# Nanobody substitutions against a DUF4258 domain protein

The target is a DUF4258 domain-containing protein from the Terrabacteria group of bacteria. Its site spans a charged helical stretch (His24, Arg28, Glu31, Arg32), strands bearing Tyr52, Tyr57, His76, Ile86 and Tyr89, and neighbouring loops.

Target sequence: MSEGPDYAELRRIFEAKQYVLTAHASSRAIERDIDDFEIEEAVLAGSVIEDYPDDKYSPSCLILGRTRRGRILHVHLCYPPTVKVITVYEPSPDEWESDLKTRKS

Starting nanobody: QVQLVESGGGLVQPGGSLRLSCAASGISYRILEMGWYRQAPGKQRELVARSELFAPTEYADSVKGRFTISRDNDKSTVYLQMNSLKPEDTAVYYCNIKQFDPGIGDLIESWGQGTQVTVSS

Computed backbone of the complex, before any changes:
């Protein structure tokens, strides 16, 4: 029974480059001109803004982070046994409040 | 297994409207993406509209302002409202979904059989 991500463990995994980009995430990153360093920067400086620990198919979370150049990204990734980035994008103000952490109703 | 059933296609005059529907059944995993693609004779299949669970909605440039994608998550159904139709919109329109399959660790893709849209006077 998962209680949510241990962010310190996620940070260690990203610092060690032991995460995996899914083929889907890689394809979307290319479409959106997001490179590997930006994904790493966003995760390492970011925070979990939504957590899906009870998704019986694949526990996952959504991370908001700012890259060193100031770009704001959302990173969707799954938990152990292998941390995989499912997708990455810049959040749209059309769908998120101004803090980019709270979904618009 | 996953089945996608498109409906709402047909023959319409230029300037007219159609609403496509795609109902999904047999879903095993979380749907992360639903979308519409089209293929005209002699051309490659192209993205028309994509609705993702998290990322912003995307439209092909040629349809922006005229087409609107929407979802009914309770019914696992995606819609495409097509307004101000042009002869250039004539194509077979395909529904597509992507689910995250944790067994393979990536998204898996399913396609509908397509519905013909013909814009002709």
């Amino acid at each position: 029974m998962s209680e949510g991500p241990d962010y310190a463990e996620l940070r260690r995994i990203f610092e060690a480059k032991q995460y995996v980009l899914t083929a889907h995430a890689s394809s979307r990153a290319i479409e959106r001109d997001i490179d590997d360093f930006e994904i790493e920067e966003a995760v390492l400086a970011g925070s979990v803004i939504e957590d899906y620990p009870d998704d019986k198919y694949s526990p996952s979370c959504l991370i908001l982070g700012r890259t060193r150049r100031g770009r704001i990204l959302h990173v969707h990734l799954c938990y152990p046994p292998t941390v995989k980035v499912i997708t990455v994008y810049e959040p749209s103000p059309d769908e998120w409040e101004s803090d980019l952490k709270t979904r618009k109703s | 297994q996953v089945q996608l059933v498109e409906s709402g296609g047909g023959l319409v005059q230029p300037g007219g409207s159609l609403r496509l529907s795609c109902a999904a059944s047999g879903i095993s995993y979380r749907i992360l993406e639903m979308g519409w693609y089209r293929q005209a004779p002699g051309k490659q299949r192209e993205l028309v509209a994509r609705s993702e669970l998290f990322a912003p909605t995307e439209y092909a440039d040629s349809v922006k302002g005229r087409f609107t994608i929407s979802r009914d998550n309770d019914k696992s159904t995606v819609y495409l409202q097509m307004n101000s139709l042009k002869p250039e919109d004539t194509a077979v329109y395909y529904c597509n979904i992507k689910q995250f399959d944790p067994g393979i660790g990536d998204l898996i893709e399913s396609w509908g059989q397509g519905t013909q849209v013909t814009v002709s006077s």

All structures and effects described here are computed, and none is confirmed by experiment. Numbering is sequential along each chain rather than following an antibody scheme, and residues belong to the nanobody unless identified as the target's. Each step modifies the baseline, the best design so far.

## Step 1: F54G

Phe54 in CDR2 rests against target Tyr52, Leu62, His76, Tyr89 and Arg103. With glycine there, the modelled interface improves, and F54G is kept. The Gly54 backbone hydrogen-bonds to target Ser92 and Trp96, while Glu52 trades its salt bridge to target Arg28 for hydrogen bonds to target His24 and Thr87. Removing the side chain probably lets the loop settle closer.

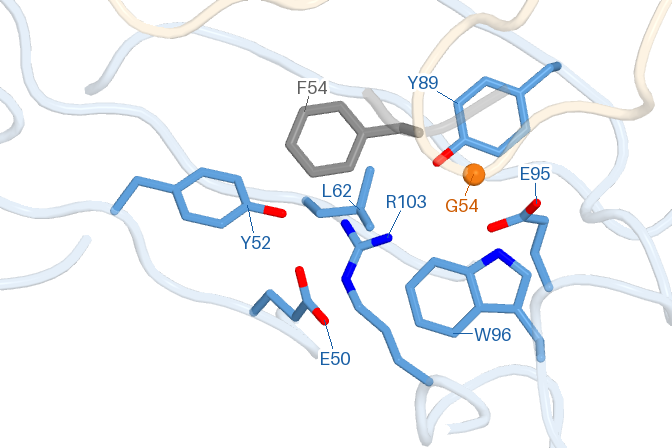
F54G near target Tyr52, Tyr89 and Trp96, with the old side chain gray, the new one orange and target residues blue. In every panel, a dashed line is a polar contact in that particular model; the text counts only contacts that most of the models share.

## Step 2: L53E+D101G

Leu53 in CDR2 only grazes target Tyr89, and Asp101 in CDR3 has no lasting partner. The pair is predicted to bind better and joins the baseline. Glu53 forms a salt bridge with target Arg103, and Gly101 lies lightly against target Tyr57. The new charge pair is a plausible cause, although glycine may also help the loop fit.

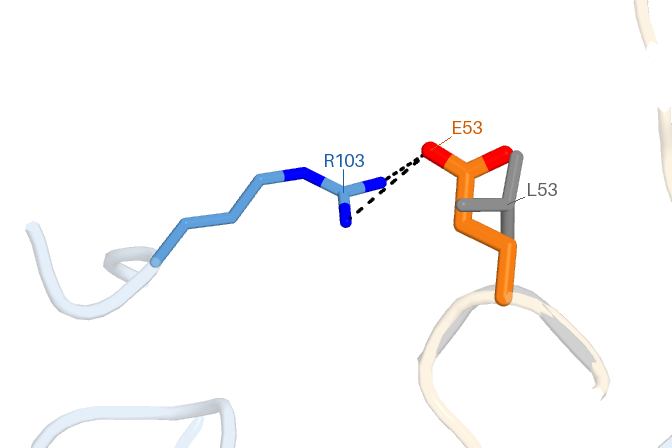
L53E beside target Arg103.

## Step 3: L32F

Leu32 in CDR1 makes marginal contact with target His76 and Ile86. Phenylalanine is predicted to be harmful and is dropped. The ring finds no stable partner, Ile31 moves against target Tyr52 and His76, and Arg30 loses its salt bridge to target Asp55. The added bulk seems to rearrange CDR1.

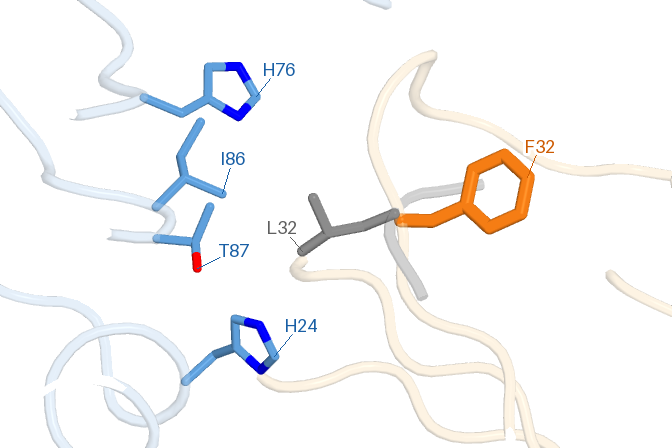
L32F with target His24, His76, Ile86 and Thr87.

## Step 4: G54T+G101T

Gly54 bonds through its backbone to target Ser92, Glu95 and Trp96, while Gly101 skims target Tyr57. With both changed to threonine, the modelled interface deteriorates sharply, so the glycines stay. The pose shifts, Thr54 meets target Tyr89 instead, and Glu52 loses target His24 and Thr87. Thr101 has no steady contact. A branched side chain at 54 may block close approach, but both substitutions could contribute.

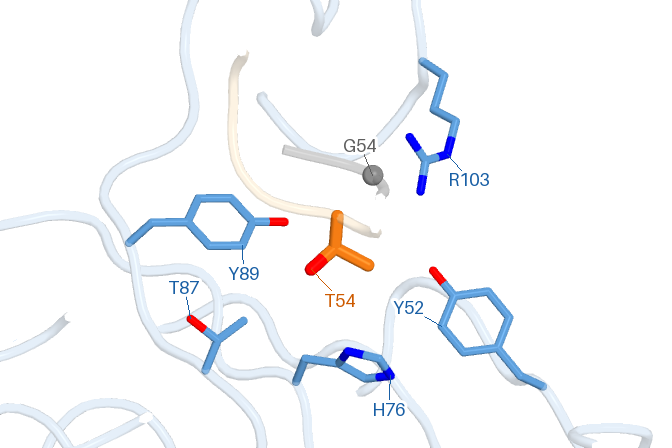
G54T near target Tyr52, His76 and Tyr89, with the baseline nanobody overlaid on the variant's pose.

## Step 5: G101Q+G105P

These CDR3 glycines sit at the edge of contact, Gly101 by target Tyr57 and Gly105 by target Thr22 and Lys84. The predicted effect is strongly negative, and the pair is discarded. No reliable pose emerges, so contacts cannot explain the result. Glycine allows backbone angles that other residues, especially proline, resist, and the loop may need that freedom.

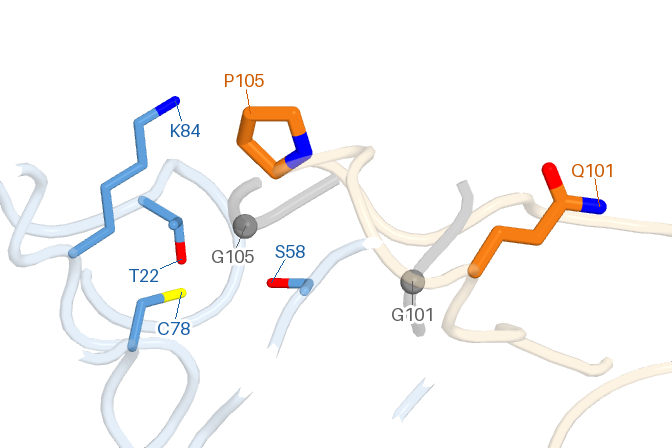
G101Q+G105P overlaid on the baseline pose, near target Thr22, Ser58 and Lys84.

## Step 6: R50G+G101N

Arg50 in CDR2 forms a salt bridge with target Glu31 but also lies against the like-charged target Arg28. Gly101 brushes target Tyr57. This variant is predicted to bind worse and is set aside. Neither new residue holds a contact, and Arg30 loses its bridge to target Asp55. The lost charge pairs may outweigh any relief from repulsion.

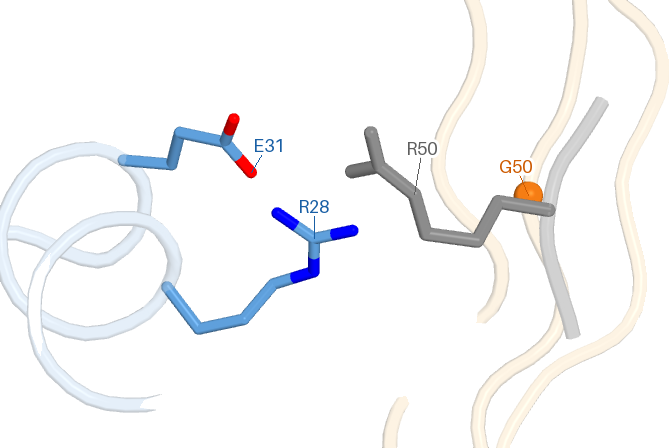
R50G with target Arg28 and Glu31.

## Step 7: E33F+R50P

Glu33 in CDR1 pairs with target Arg28, and Arg50 with target Glu31. The modelled interface deteriorates, leaving the baseline unchanged. Phe33 leans on target His24 and Pro50 scarcely reaches target Arg28. Both salt bridges vanish, as do the bonds from Gly54 to target Ser92 and Glu95. Nonpolar residues appear ill suited to this charged patch.

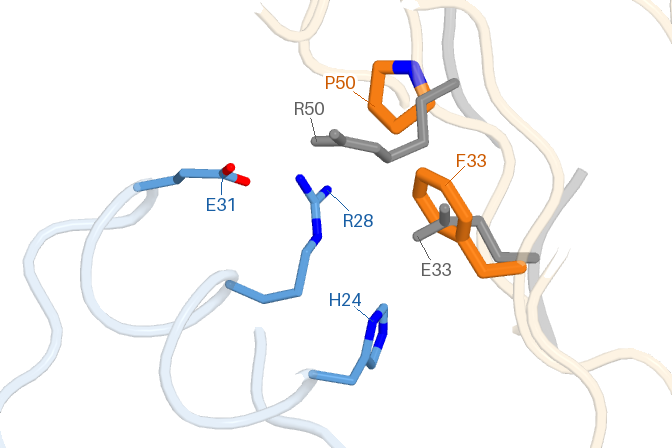
E33F+R50P with target His24, Arg28 and Glu31.

## Step 8: F100Y

Phe100 in CDR3 lies against target Asp55, Ser58, Ser60 and Ile86. Tyrosine is predicted to be harmless but offers no clear gain, so it is not adopted. Tyr100 contacts and hydrogen-bonds to target His76. Because a buried polar group must give up water, such a bond may bring little net benefit.

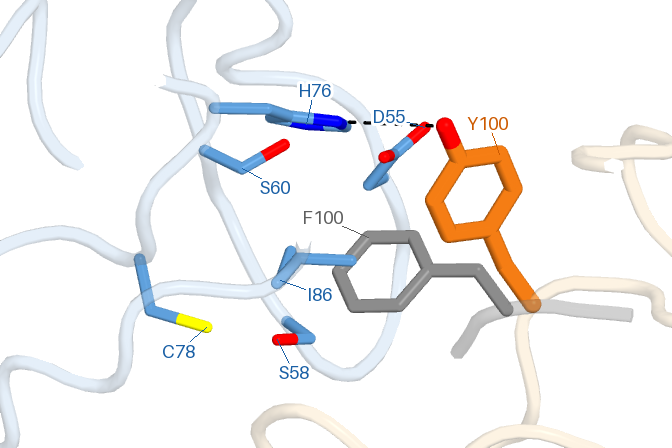
F100Y among target Asp55, Ser58, His76 and Ile86.

## Step 9: E33R+G103P

Glu33 bridges to target Arg28, whereas Gly103 in CDR3 has no regular contact. The variant is predicted to bind far worse and is rejected. It has no dependable pose to inspect. Arginine at 33 would face a like charge and proline could distort CDR3, so either may be responsible.

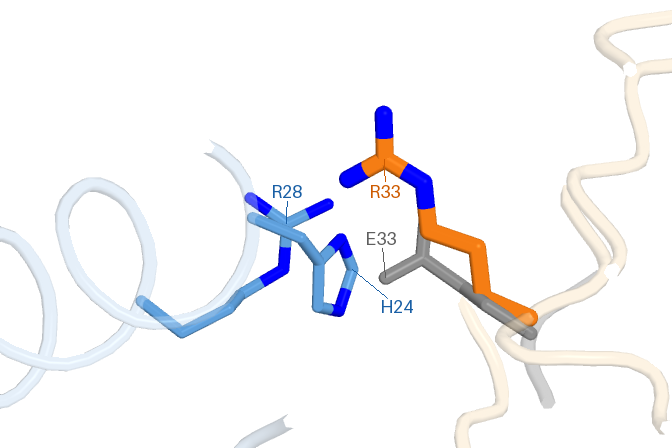
E33R overlaid on the baseline pose, beside target His24 and Arg28.

## Step 10: G54F

This substitution restores the original ring where Gly54 bonds to target Ser92, Glu95 and Trp96. The predicted effect is strongly negative, and glycine remains. Phe54 regains its original neighbours, including target Tyr52 and Tyr89, but the backbone bonds disappear, along with those from Glu52 to target His24 and Thr87. This single change suggests that the close polar fit is worth more than extensive aromatic packing.

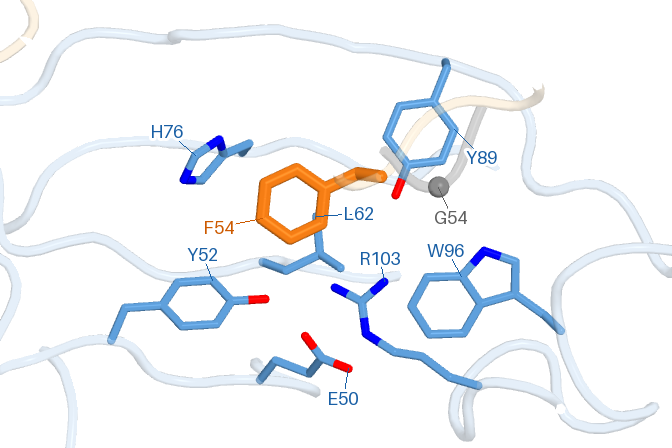
G54F among target Tyr52, Leu62, His76, Tyr89 and Arg103.

## Step 11: L32V+G101T

Leu32 lightly touches target His76 and Ile86, as Gly101 does target Tyr57. The combination is predicted to be harmful and is not retained. Val32 just reaches target His24, and Thr101 has no steady partner. These small contact changes do not explain the loss, which may arise from loop shape.

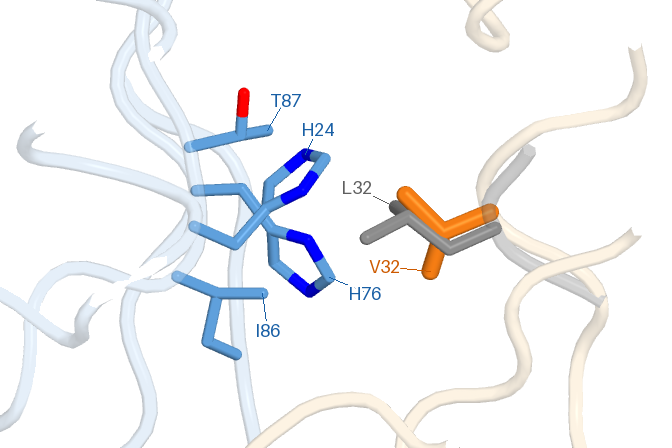
L32V with target His24, His76 and Ile86.

## Step 12: P56Y+F100Y

Pro56 in CDR2 contacts only target Ser92, and Phe100 rests on target Asp55, Ser58, Ser60 and Ile86. The modelled interface improves, and both tyrosines enter the baseline. Tyr56 spreads across target Glu90, Pro91, Ser92 and Pro93. Tyr100 now contacts target Tyr57, while Asp106 gains a hydrogen bond to that residue and a salt bridge to target Lys84. Since F100Y alone was neutral, Tyr56 is the likelier source of the gain, as aromatic rings pack well against prolines.

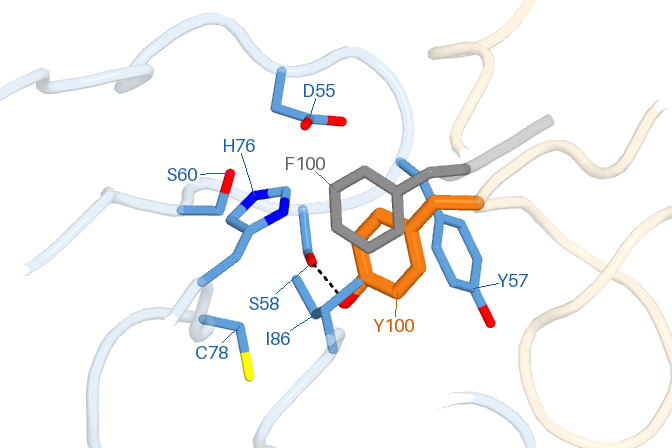
F100Y among target Asp55, Tyr57, Ser58 and Ile86.

## Step 13: Y29F+Y100F

Tyr29 in CDR1 lies on target Lys56 and Tyr57, and Tyr100 on target Asp55, Tyr57, Ser58 and Ile86. Removing both hydroxyls has an essentially neutral predicted effect, and the baseline stands. Phe29 keeps the same partners, while Phe100 exchanges target Asp55 for Cys78. The rings evidently matter more than their hydroxyls.

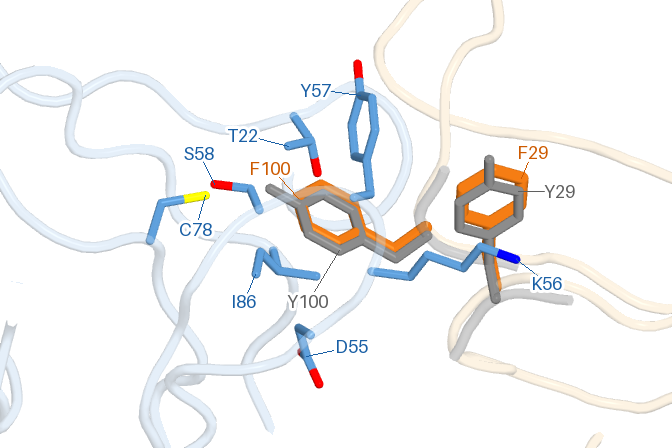
Y29F+Y100F with target Lys56, Tyr57, Ser58 and Ile86.

## Step 14: R30N+Y56N

Arg30 in CDR1 rests on target Tyr52 and pairs with target Asp55, while Tyr56 covers the target loop from Glu90 to Pro93. The variant is predicted to bind worse, so neither asparagine is kept. Asn30 hydrogen-bonds to target Asp55 and Asn56 to target Ser92, but Asp106 loses target Tyr57 and Lys84. Short amides probably cannot replace a charge pair and a broad ring.

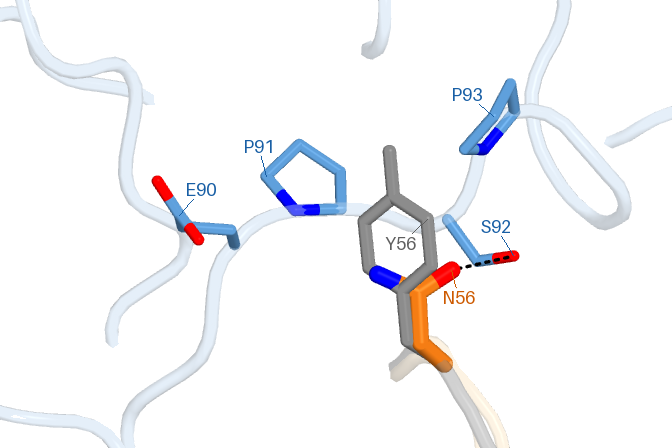
Y56N beside target Glu90, Pro91, Ser92 and Pro93.

## Step 15: E33Y+G54A

Glu33 holds target Arg28, and the Gly54 backbone meets target Ser92, Glu95 and Trp96. The predicted effect is severely negative, and both substitutions are dropped. No credible pose is available to show why. Even a methyl group may crowd position 54, but the removal of the acid at 33 could equally be the cause.

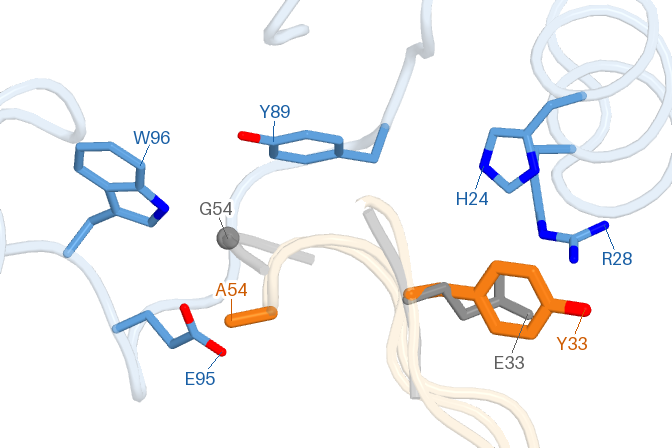
E33Y+G54A overlaid on the baseline pose, near target Arg28, Glu95 and Trp96.

## Step 16: E33N+Y100D

Glu33 supplies the bridge to target Arg28, and Tyr100 packs among target Asp55, Tyr57, Ser58 and Ile86. The modelled interface deteriorates greatly, and the baseline is retained. Asn33 hardly reaches target His24 and Arg28, and Asp100 keeps only target Ile86. Likely costs are the missing salt bridge and a small acid replacing a ring near target Asp55.

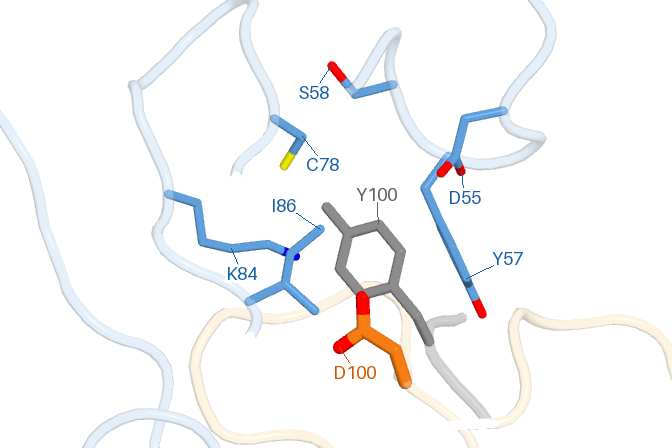
Y100D with target Asp55, Tyr57, Ser58 and Ile86.

## Step 17: G54F+Y100F

Gly54 bonds to target Ser92, Glu95 and Trp96, while Tyr100 sits by target Tyr57 and Ile86. The pair is predicted to bind much worse and is rejected. The pose shifts, placing Phe54 on target Tyr52 and His76 and Phe100 on target Thr22 and Lys84, while Tyr29 loses its partners. Phe54 is the probable cause, since it was harmful alone and phenylalanine at 100 was tolerated earlier.

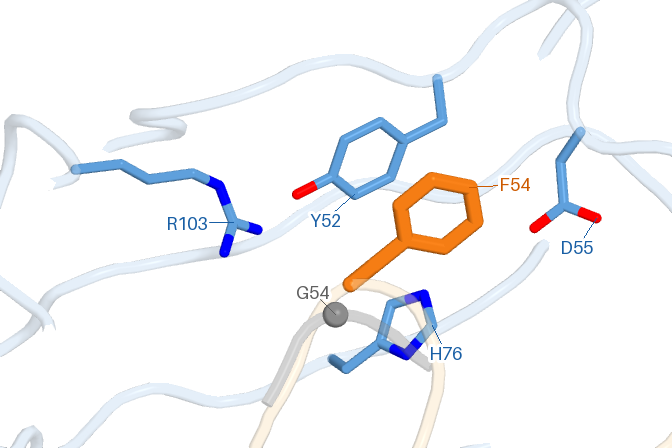
G54F near target Tyr52, His76 and Arg103, with the baseline nanobody overlaid on the variant's pose.

## The resulting design

The best design comes from step 12 and carries L53E+F54G+P56Y+F100Y+D101G. It is predicted to bind far better than the starting nanobody, with a confidently modelled interface.

Final nanobody: QVQLVESGGGLVQPGGSLRLSCAASGISYRILEMGWYRQAPGKQRELVARSEEGAYTEYADSVKGRFTISRDNDKSTVYLQMNSLKPEDTAVYYCNIKQYGPGIGDLIESWGQGTQVTVSS

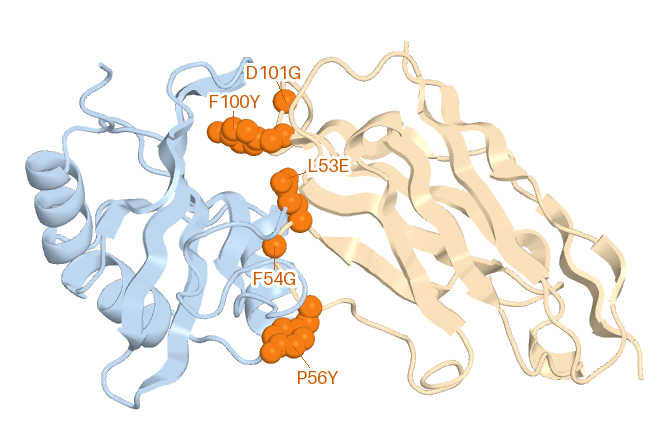
The final complex, with the target pale blue, the nanobody pale orange and side chains that differ from the start as orange spheres.

## What this target wants from a binder

The predictions most clearly favor glycine at 54, whose backbone can meet target Ser92, Glu95 and Trp96 while Glu52 bonds to target His24 and Thr87. They also favor aromatic rings at 56, over the target's proline-rich loop, and at 29 and 100, against target Tyr57. Tyrosine and phenylalanine appear interchangeable at 29 and 100.

Complementary charges complete the modelled interface: Arg30 with target Asp55, Glu33 with target Arg28, Arg50 with target Glu31, Glu52 and Glu58 with target Arg32, Glu53 with target Arg103, and Asp106 with target Lys84.

The predictions argue against bulk at 54 and phenylalanine at 32. They also discourage removing the charges at 30, 33 and 50, replacing the rings at 56 and 100 with small polar residues, and substituting the CDR3 glycines, though that evidence comes only from paired substitutions.